# A minibinder against a Myxococcota D-2-hydroxyacid dehydrogenase

Target, a D-2-hydroxyacid dehydrogenase sequence from Myxococcota: MRILVIARSRDPHRQAEALRAGLGLTLRGATVEVVVDEPLLTPLAVRSAETLRAFGHIVGAAELAAALERADVVEVWT

Starting minibinder, 86 residues: SNLSEAEKELVQKLKRIYRVSEQEARNFIAVLKKLFLVPGATREEIVEDGMGVLAAFAVHTGIAGLVTEEDKEEVRKVLKKILKEL

The predicted pose of the binder on its target:
Amino acid sequence: MRILVIARSRDPHRQAEALRAGLGLTLRGATVEVVVDEPLLTPLAVRSAETLRAFGHIVGAAELAAALERADVVEVWT
Amino acid sequence: SNLSEAEKELVQKLKRIYRVSEQEARNFIAVLKKLFLVPGATREEIVEDGMGVLAAFAVHTGIAGLVTEEDKEEVRKVLKKILKEL
């Protein structure tokens, strides 16, 4: 299962929470893609993104249409 | 690979407190070890990062309201033991 997390908030808290939620989803074995606006706003967001990428998950500013086509499930974080 | 005694303790606590499977607990340990490798983070920051991942998982699975502050402190203590041994 591939889960897309869309997290374009400019709020540092919301961005970091979305990335942490992405890591939480991986505990159940999901493949995760997180679409965020760059730059990452906090050290917590950076650490979370680096950890997701280290496991082979996609994090970054992707073309949304392509990401939506890849996803089985979409979560939007505002 | 074989879990340390502290890691075995964590698996048991996560199964009881966060209602995870053994595999989900092992996945969390893998996440924690990767968080530890990120440059510049203190052990205290990594413990809180790990607690945040568990909190997000608990919200996602609908059990966040069942995890007490005492439960969280139990888990935090074991995370500190694990990180000290890495």

The site was mostly helical. One target stretch presented Arg20, Ala21, Leu23, Leu25, Leu27 and Arg28, and another presented Arg47, Thr51, Ala54 and Phe55. The binder faced them with its second and third helices and the connecting loop.

All structures were computed, and every change in binding reflects a model's assessment of the predicted interface rather than a measurement. Each candidate carried replacements in the binder and was compared with the current lead, initially the starting design.

## 1. Phe28Val/Gly52Trp

This candidate ranked far worse and had no reliable modelled pose. In the second helix, binder Phe28 had rested on target Leu27; in the third, Gly52 had grazed target Arg20. Valine may have left a gap, or tryptophan may have crowded a tight space.

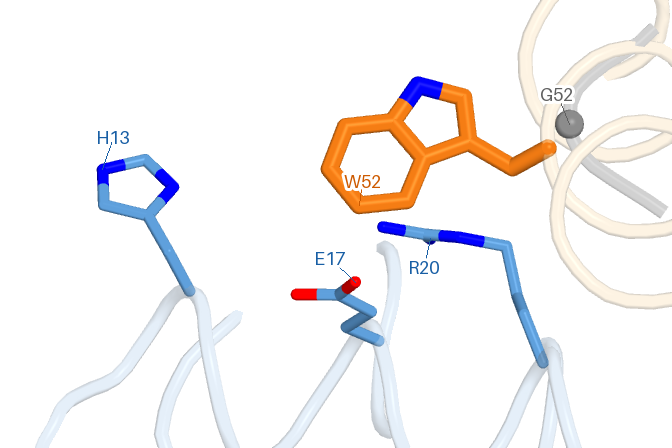
Gly52Trp near target Glu17 and Arg20, with the old side chain gray, the new one orange and target residues blue. The close-ups each come from a single predicted structure, whose polar contacts are dashed; the discussion ignores those that don't recur across predictions.

## 2. Val31Gln/His60Ile

Predicted affinity decreased sharply, and the binder could not be placed with confidence. Its Val31 had packed against target Phe55, and its His60 against target Leu25. Either a polar amide in a greasy patch or the loss of histidine's polar ring could have been responsible.

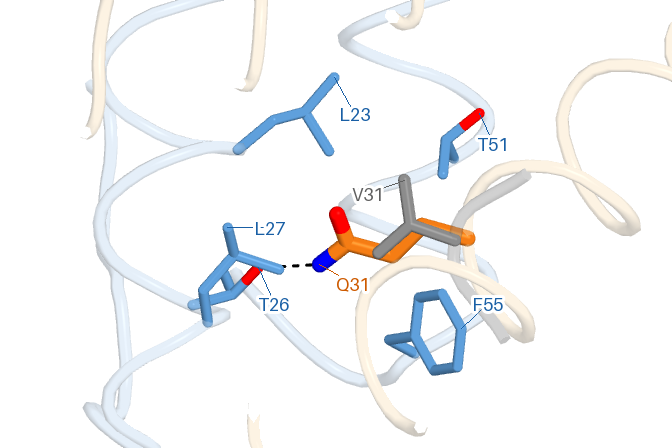
Val31Gln among target Leu23, Leu27 and Phe55.

## 3. Val53Ile

The ranking was essentially unchanged. In the binder's third helix, isoleucine kept valine's contact with target Leu23 and also reached Arg20, while binder Leu35 met target Arg47. The extra methylene apparently fitted without adding much.

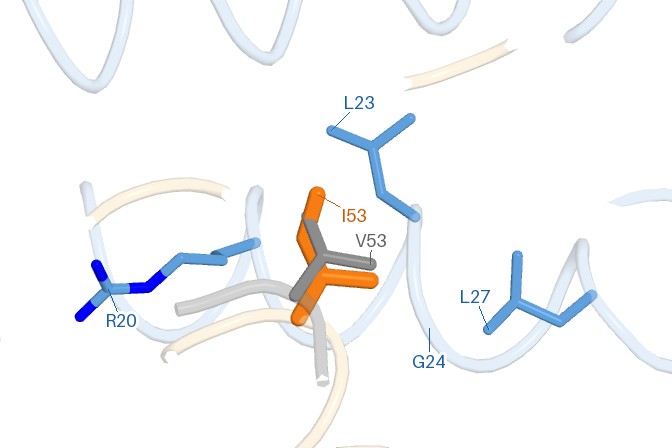
Val53Ile beside target Arg20 and Leu23.

## 4. Leu35Arg/Asp49Leu

The pair brought a large predicted loss, leaving the pose uncertain. Binder Leu35 had packed on target Thr51, and binder Asp49 had formed a salt bridge with target Arg47. Removing that acid while adding a positive charge nearby plausibly disfavored the target arginine, though neither replacement was tested alone.

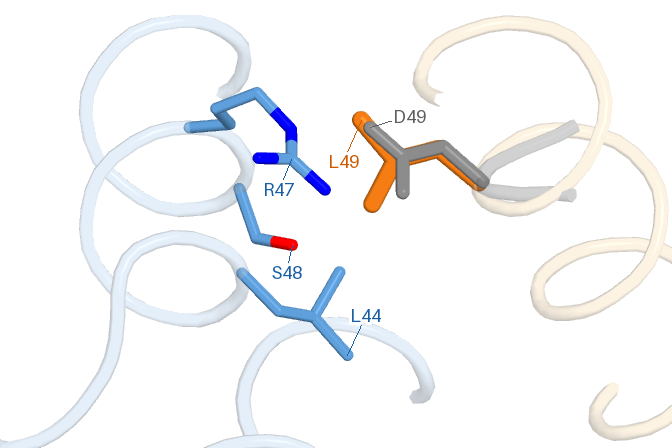
Asp49Leu near target Leu44 and Arg47, with the variant laid onto the earlier design's pose.

## 5. Lys34Ala/Phe57Asn

This candidate ranked worse. At binder position 34, alanine kept lysine's contact with target Phe55 but no longer reached Ala54. At position 57, asparagine retained target Leu27 but lost the phenyl ring's packing on Arg28. Both smaller side chains covered less surface, and either may have contributed.

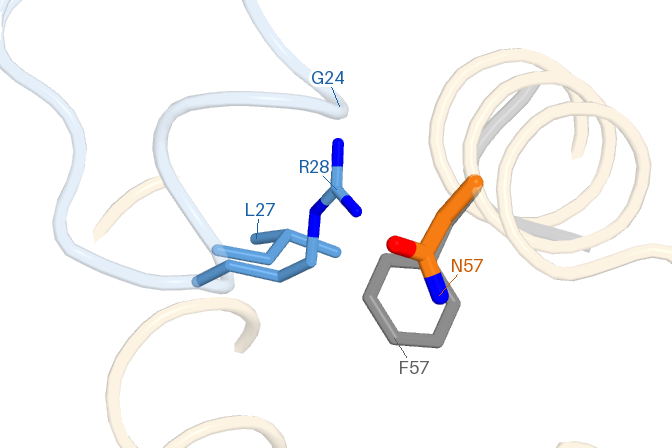
Phe57Asn beside target Leu27 and Arg28.

## 6. Asn27His/Ala56Glu

Predicted affinity held about level. Binder Asn27 had hydrogen-bonded to the backbone of target Leu27; histidine bonded to Thr26 instead and packed against Thr26, Leu27 and Phe55. Binder Glu56 added packing on target Arg20 to alanine's contact with Ala21, but formed no salt bridge. Binder Glu24 lost its packing on target Arg28, so gains and losses may have cancelled.

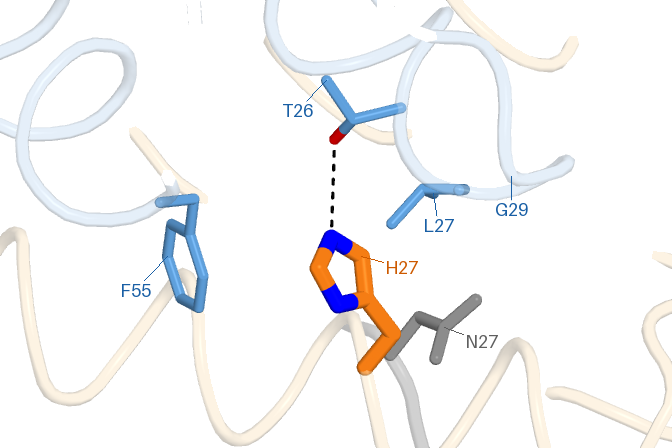
Asn27His among target Thr26, Leu27 and Phe55.

## 7. Lys34Gln

This replacement gave a large predicted gain and became the current lead. From the binder's second helix, glutamine kept lysine's contacts with target Ala54 and Phe55 and added Thr51. A neutral side chain of moderate length probably suited this uncharged patch better than lysine.

Elsewhere, binder Val31 left target Phe55 and binder Leu35 met target Arg47. The latter contact had appeared in candidates 3 and 6 without benefit, making it an unlikely explanation.

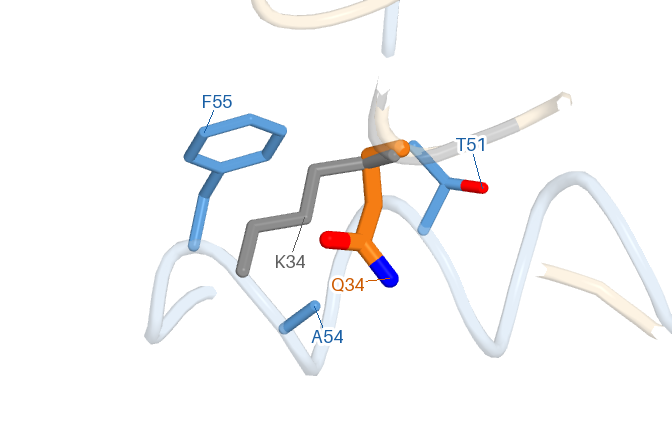
Lys34Gln against target Thr51, Ala54 and Phe55.

## 8. Ala56Asp/Lys84Glu

The candidate ranked better, and both replacements joined Gln34 in the current lead. Binder Ala56 had simply packed on target Ala21. Aspartate kept that contact, hydrogen-bonded to the Ala21 backbone and formed a salt bridge with target Arg20, which the longer glutamate of candidate 6 had not done. Position 84, in the binder's fourth helix, had no steady target contact before or after. Asp56 was thus the likelier source of the gain, although the pairing left that unproven.

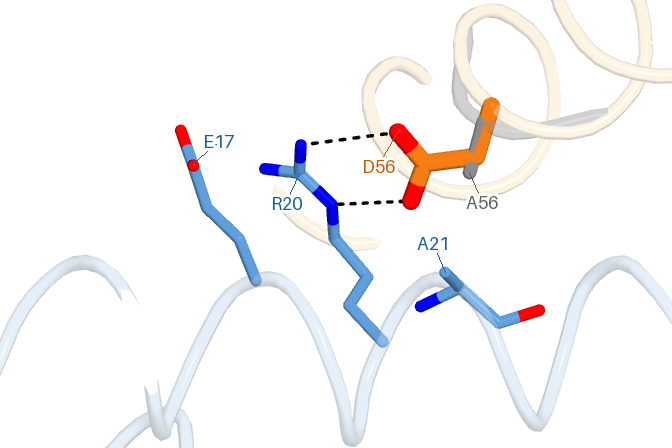
Ala56Asp beside target Arg20 and Ala21.

## 9. Asp56Asn

Predicted affinity decreased. Binder Asn56 still packed on target Ala21, but the Arg20 salt bridge and the backbone hydrogen bond disappeared, as did a contact between binder Val38 and target Glu50. Because asparagine is nearly the same size as aspartate, the comparison pointed to the value of the charged carboxylate.

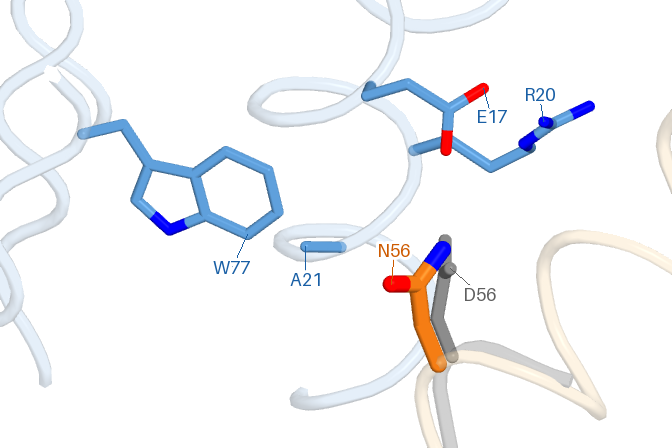
Asp56Asn near target Glu17, Arg20 and Ala21.

## 10. Asn2Ser/Phe57Tyr

There was no clear predicted gain or loss. Binder position 2 made no lasting target contact in either form. Tyr57 packed on target Leu27 and Arg28 as phenylalanine had, suggesting room for the hydroxyl, although binder Thr61 lost touch with target Arg28.

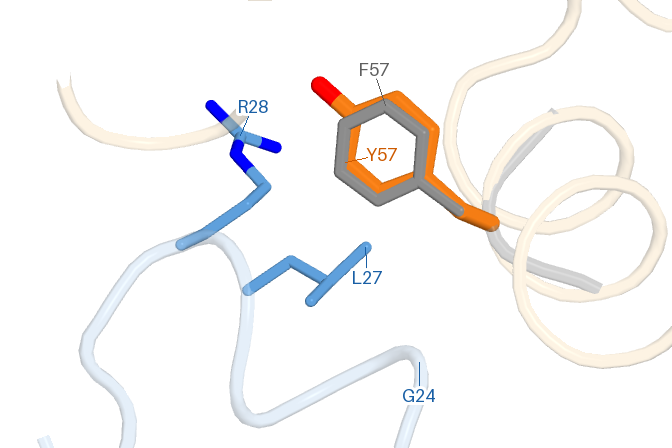
Phe57Tyr against target Leu27 and Arg28.

## 11. Asn27Asp/His60Leu

This combination ranked far worse. Binder Asp27 lost asparagine's hydrogen bond to the target Leu27 backbone and only brushed that residue. Aspartate lacks the amide's hydrogen-bond donor, which could explain the broken bond. Binder Leu60 kept histidine's packing on target Leu25, while binder Thr61 left target Arg28. Position 60 could not be cleared of blame, since candidate 2 had also put an aliphatic residue there.

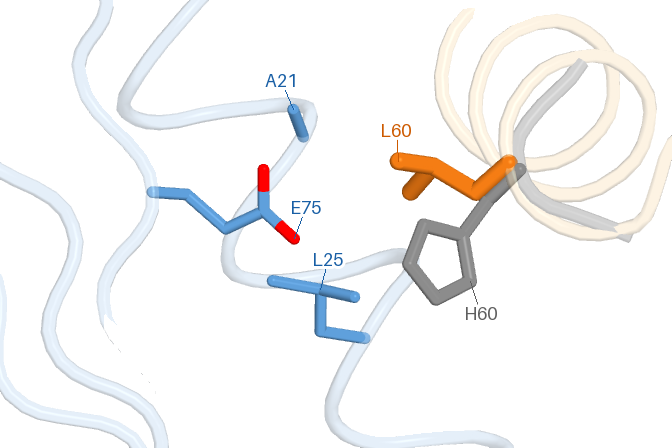
His60Leu near target Leu25 and Glu75.

## 12. Ala41Glu

The result was a predicted loss. In the binder's loop, glutamate kept alanine's packing on target Arg47 and added a salt bridge to it, while binder Asp56 gained packing on target Arg20. These contacts did not explain the outcome. Glutamate may have competed with binder Asp49 for the same arginine.

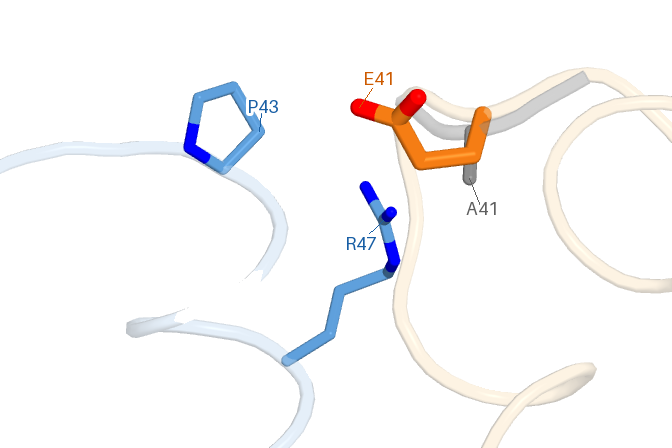
Ala41Glu near target Pro43 and Arg47.

## 13. Phe57Tyr/His60Glu

The candidate ranked level with the current lead. Binder Tyr57 again preserved the packing on target Leu27 and Arg28, and binder Val53 gained contact with target Leu27. Like histidine, binder Glu60 lay against target Leu25, though it brought a like charge close to target Glu75. Any repulsion was apparently small or offset.

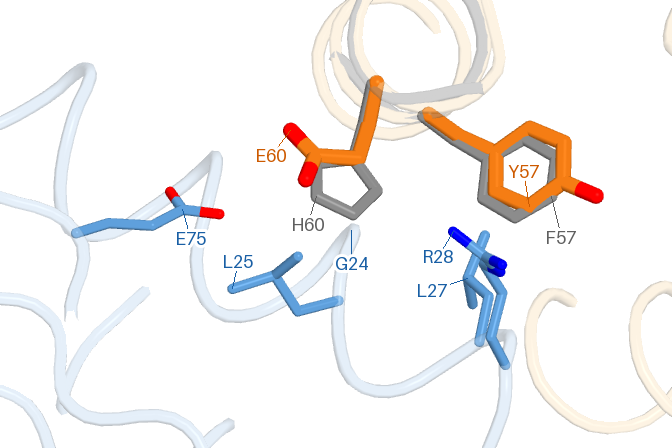
Phe57Tyr/His60Glu with target Leu25, Leu27, Arg28 and Glu75.

## 14. Glu24Lys/Phe57Trp

Predicted affinity fell steeply, and no dependable pose emerged. Binder Glu24 had formed a salt bridge with target Arg28, and binder Phe57 had packed on that arginine and Leu27. Lysine may have repelled the arginine, or tryptophan may have been too bulky.

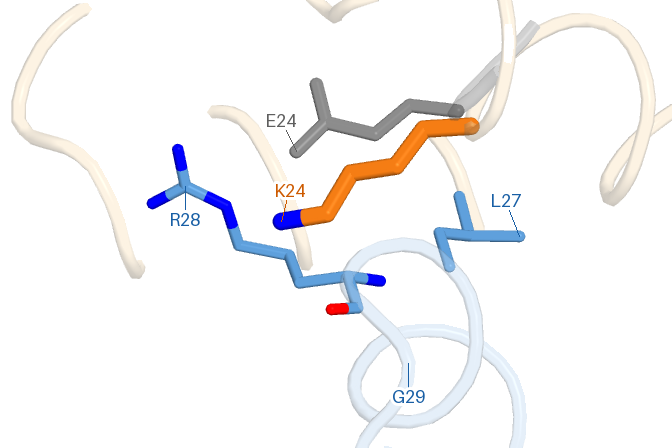
Glu24Lys near target Leu27 and Arg28, with the variant laid onto the earlier design's pose.

## 15. Phe57Leu

The ranking barely moved. Binder Leu57 kept the contact with target Arg28 but gave up Leu27, which binder Val31 and Val53 now touched. An aromatic ring seemed dispensable, perhaps because these neighbors compensated.

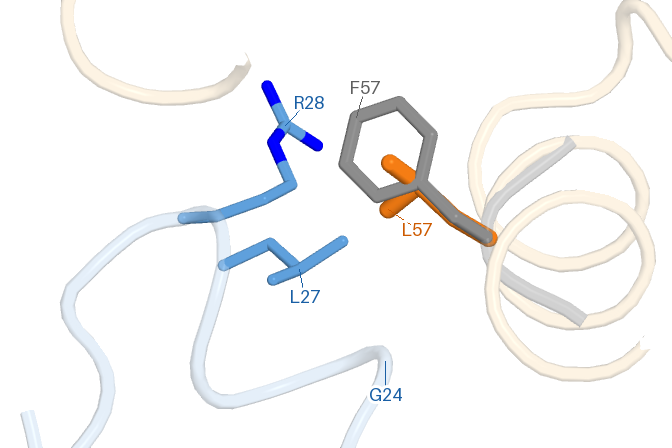
Phe57Leu beside target Leu27 and Arg28.

## 16. Ala30Lys/Ala41Gly

Predicted affinity stayed much the same. Binder Lys30 packed on target Phe55 as alanine had. In the loop, Gly41 nearly lost touch with target Arg47, while binder Ile46 picked up that contact. Neither alanine appeared essential.

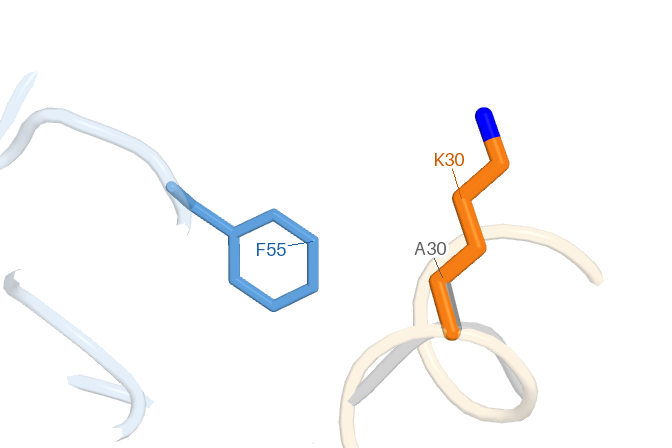
Ala30Lys beside target Phe55.

## 17. Glu24Ser/Ala30Ser

This pair ranked about the same. Binder Ser24 gave up glutamate's packing and salt bridge with target Arg28 but hydrogen-bonded to the target Leu27 backbone. Binder Ser30 kept alanine's contact with target Phe55, and binder His60 gained a hydrogen bond to target Glu75. The new bonds may have made up for the lost ion pair.

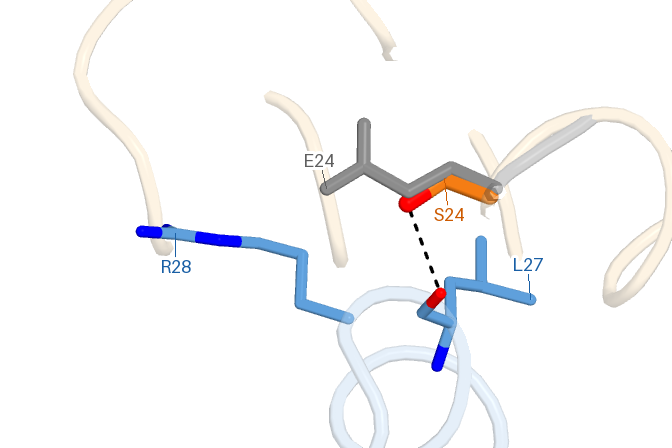
Glu24Ser near target Leu27 and Arg28.

## The final design

Candidate 8, carrying Lys34Gln/Ala56Asp/Lys84Glu, was the best overall. It ranked far better than the starting design, and its interface was predicted with confidence.

Final sequence: SNLSEAEKELVQKLKRIYRVSEQEARNFIAVLKQLFLVPGATREEIVEDGMGVLADFAVHTGIAGLVTEEDKEEVRKVLKKILEEL

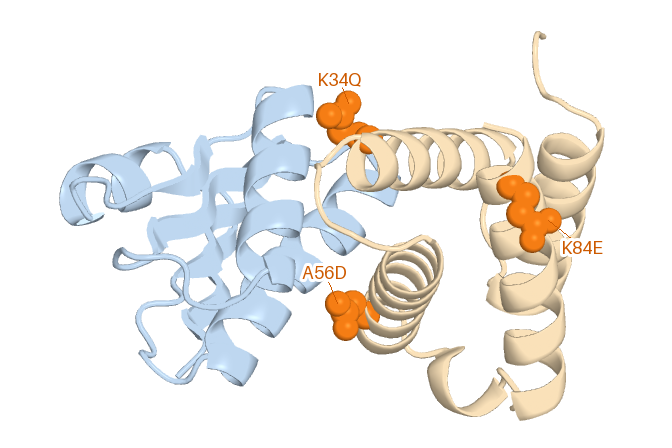
The final complex, with the target pale blue, the binder pale orange and the side chains that differ from the start as orange spheres.

## What the target wanted from a binder

The predictions most clearly favored two binder residues: a neutral glutamine at 34, against target Thr51, Ala54 and Phe55, and a short acid at 56, engaging target Arg20 and the Ala21 backbone.

Binder Phe28, Val31, Val53 and Phe57 supplied hydrophobic packing around target Leu23 and Leu27, while Leu35 and Asp49 met target Arg47. Position 53 also accepted isoleucine, and 57 accepted tyrosine or leucine. Polar side chains appeared to suit the other contacts: Glu or Ser at 24, a hydrogen-bond donor such as Asn or His at 27, and His or Glu at 60. Position 30 was permissive.

The predictions argued directly against asparagine at binder position 56 and glutamate at 41, despite the latter's added salt bridge. Other warnings came only from paired replacements and were less certain: positive charge at 24 or 35, losing the acid at 49, aspartate at 27, glutamine at 31, tryptophan at 52 or 57, aliphatic residues at 60, and shrinking 28 to valine, 34 to alanine or 57 to asparagine.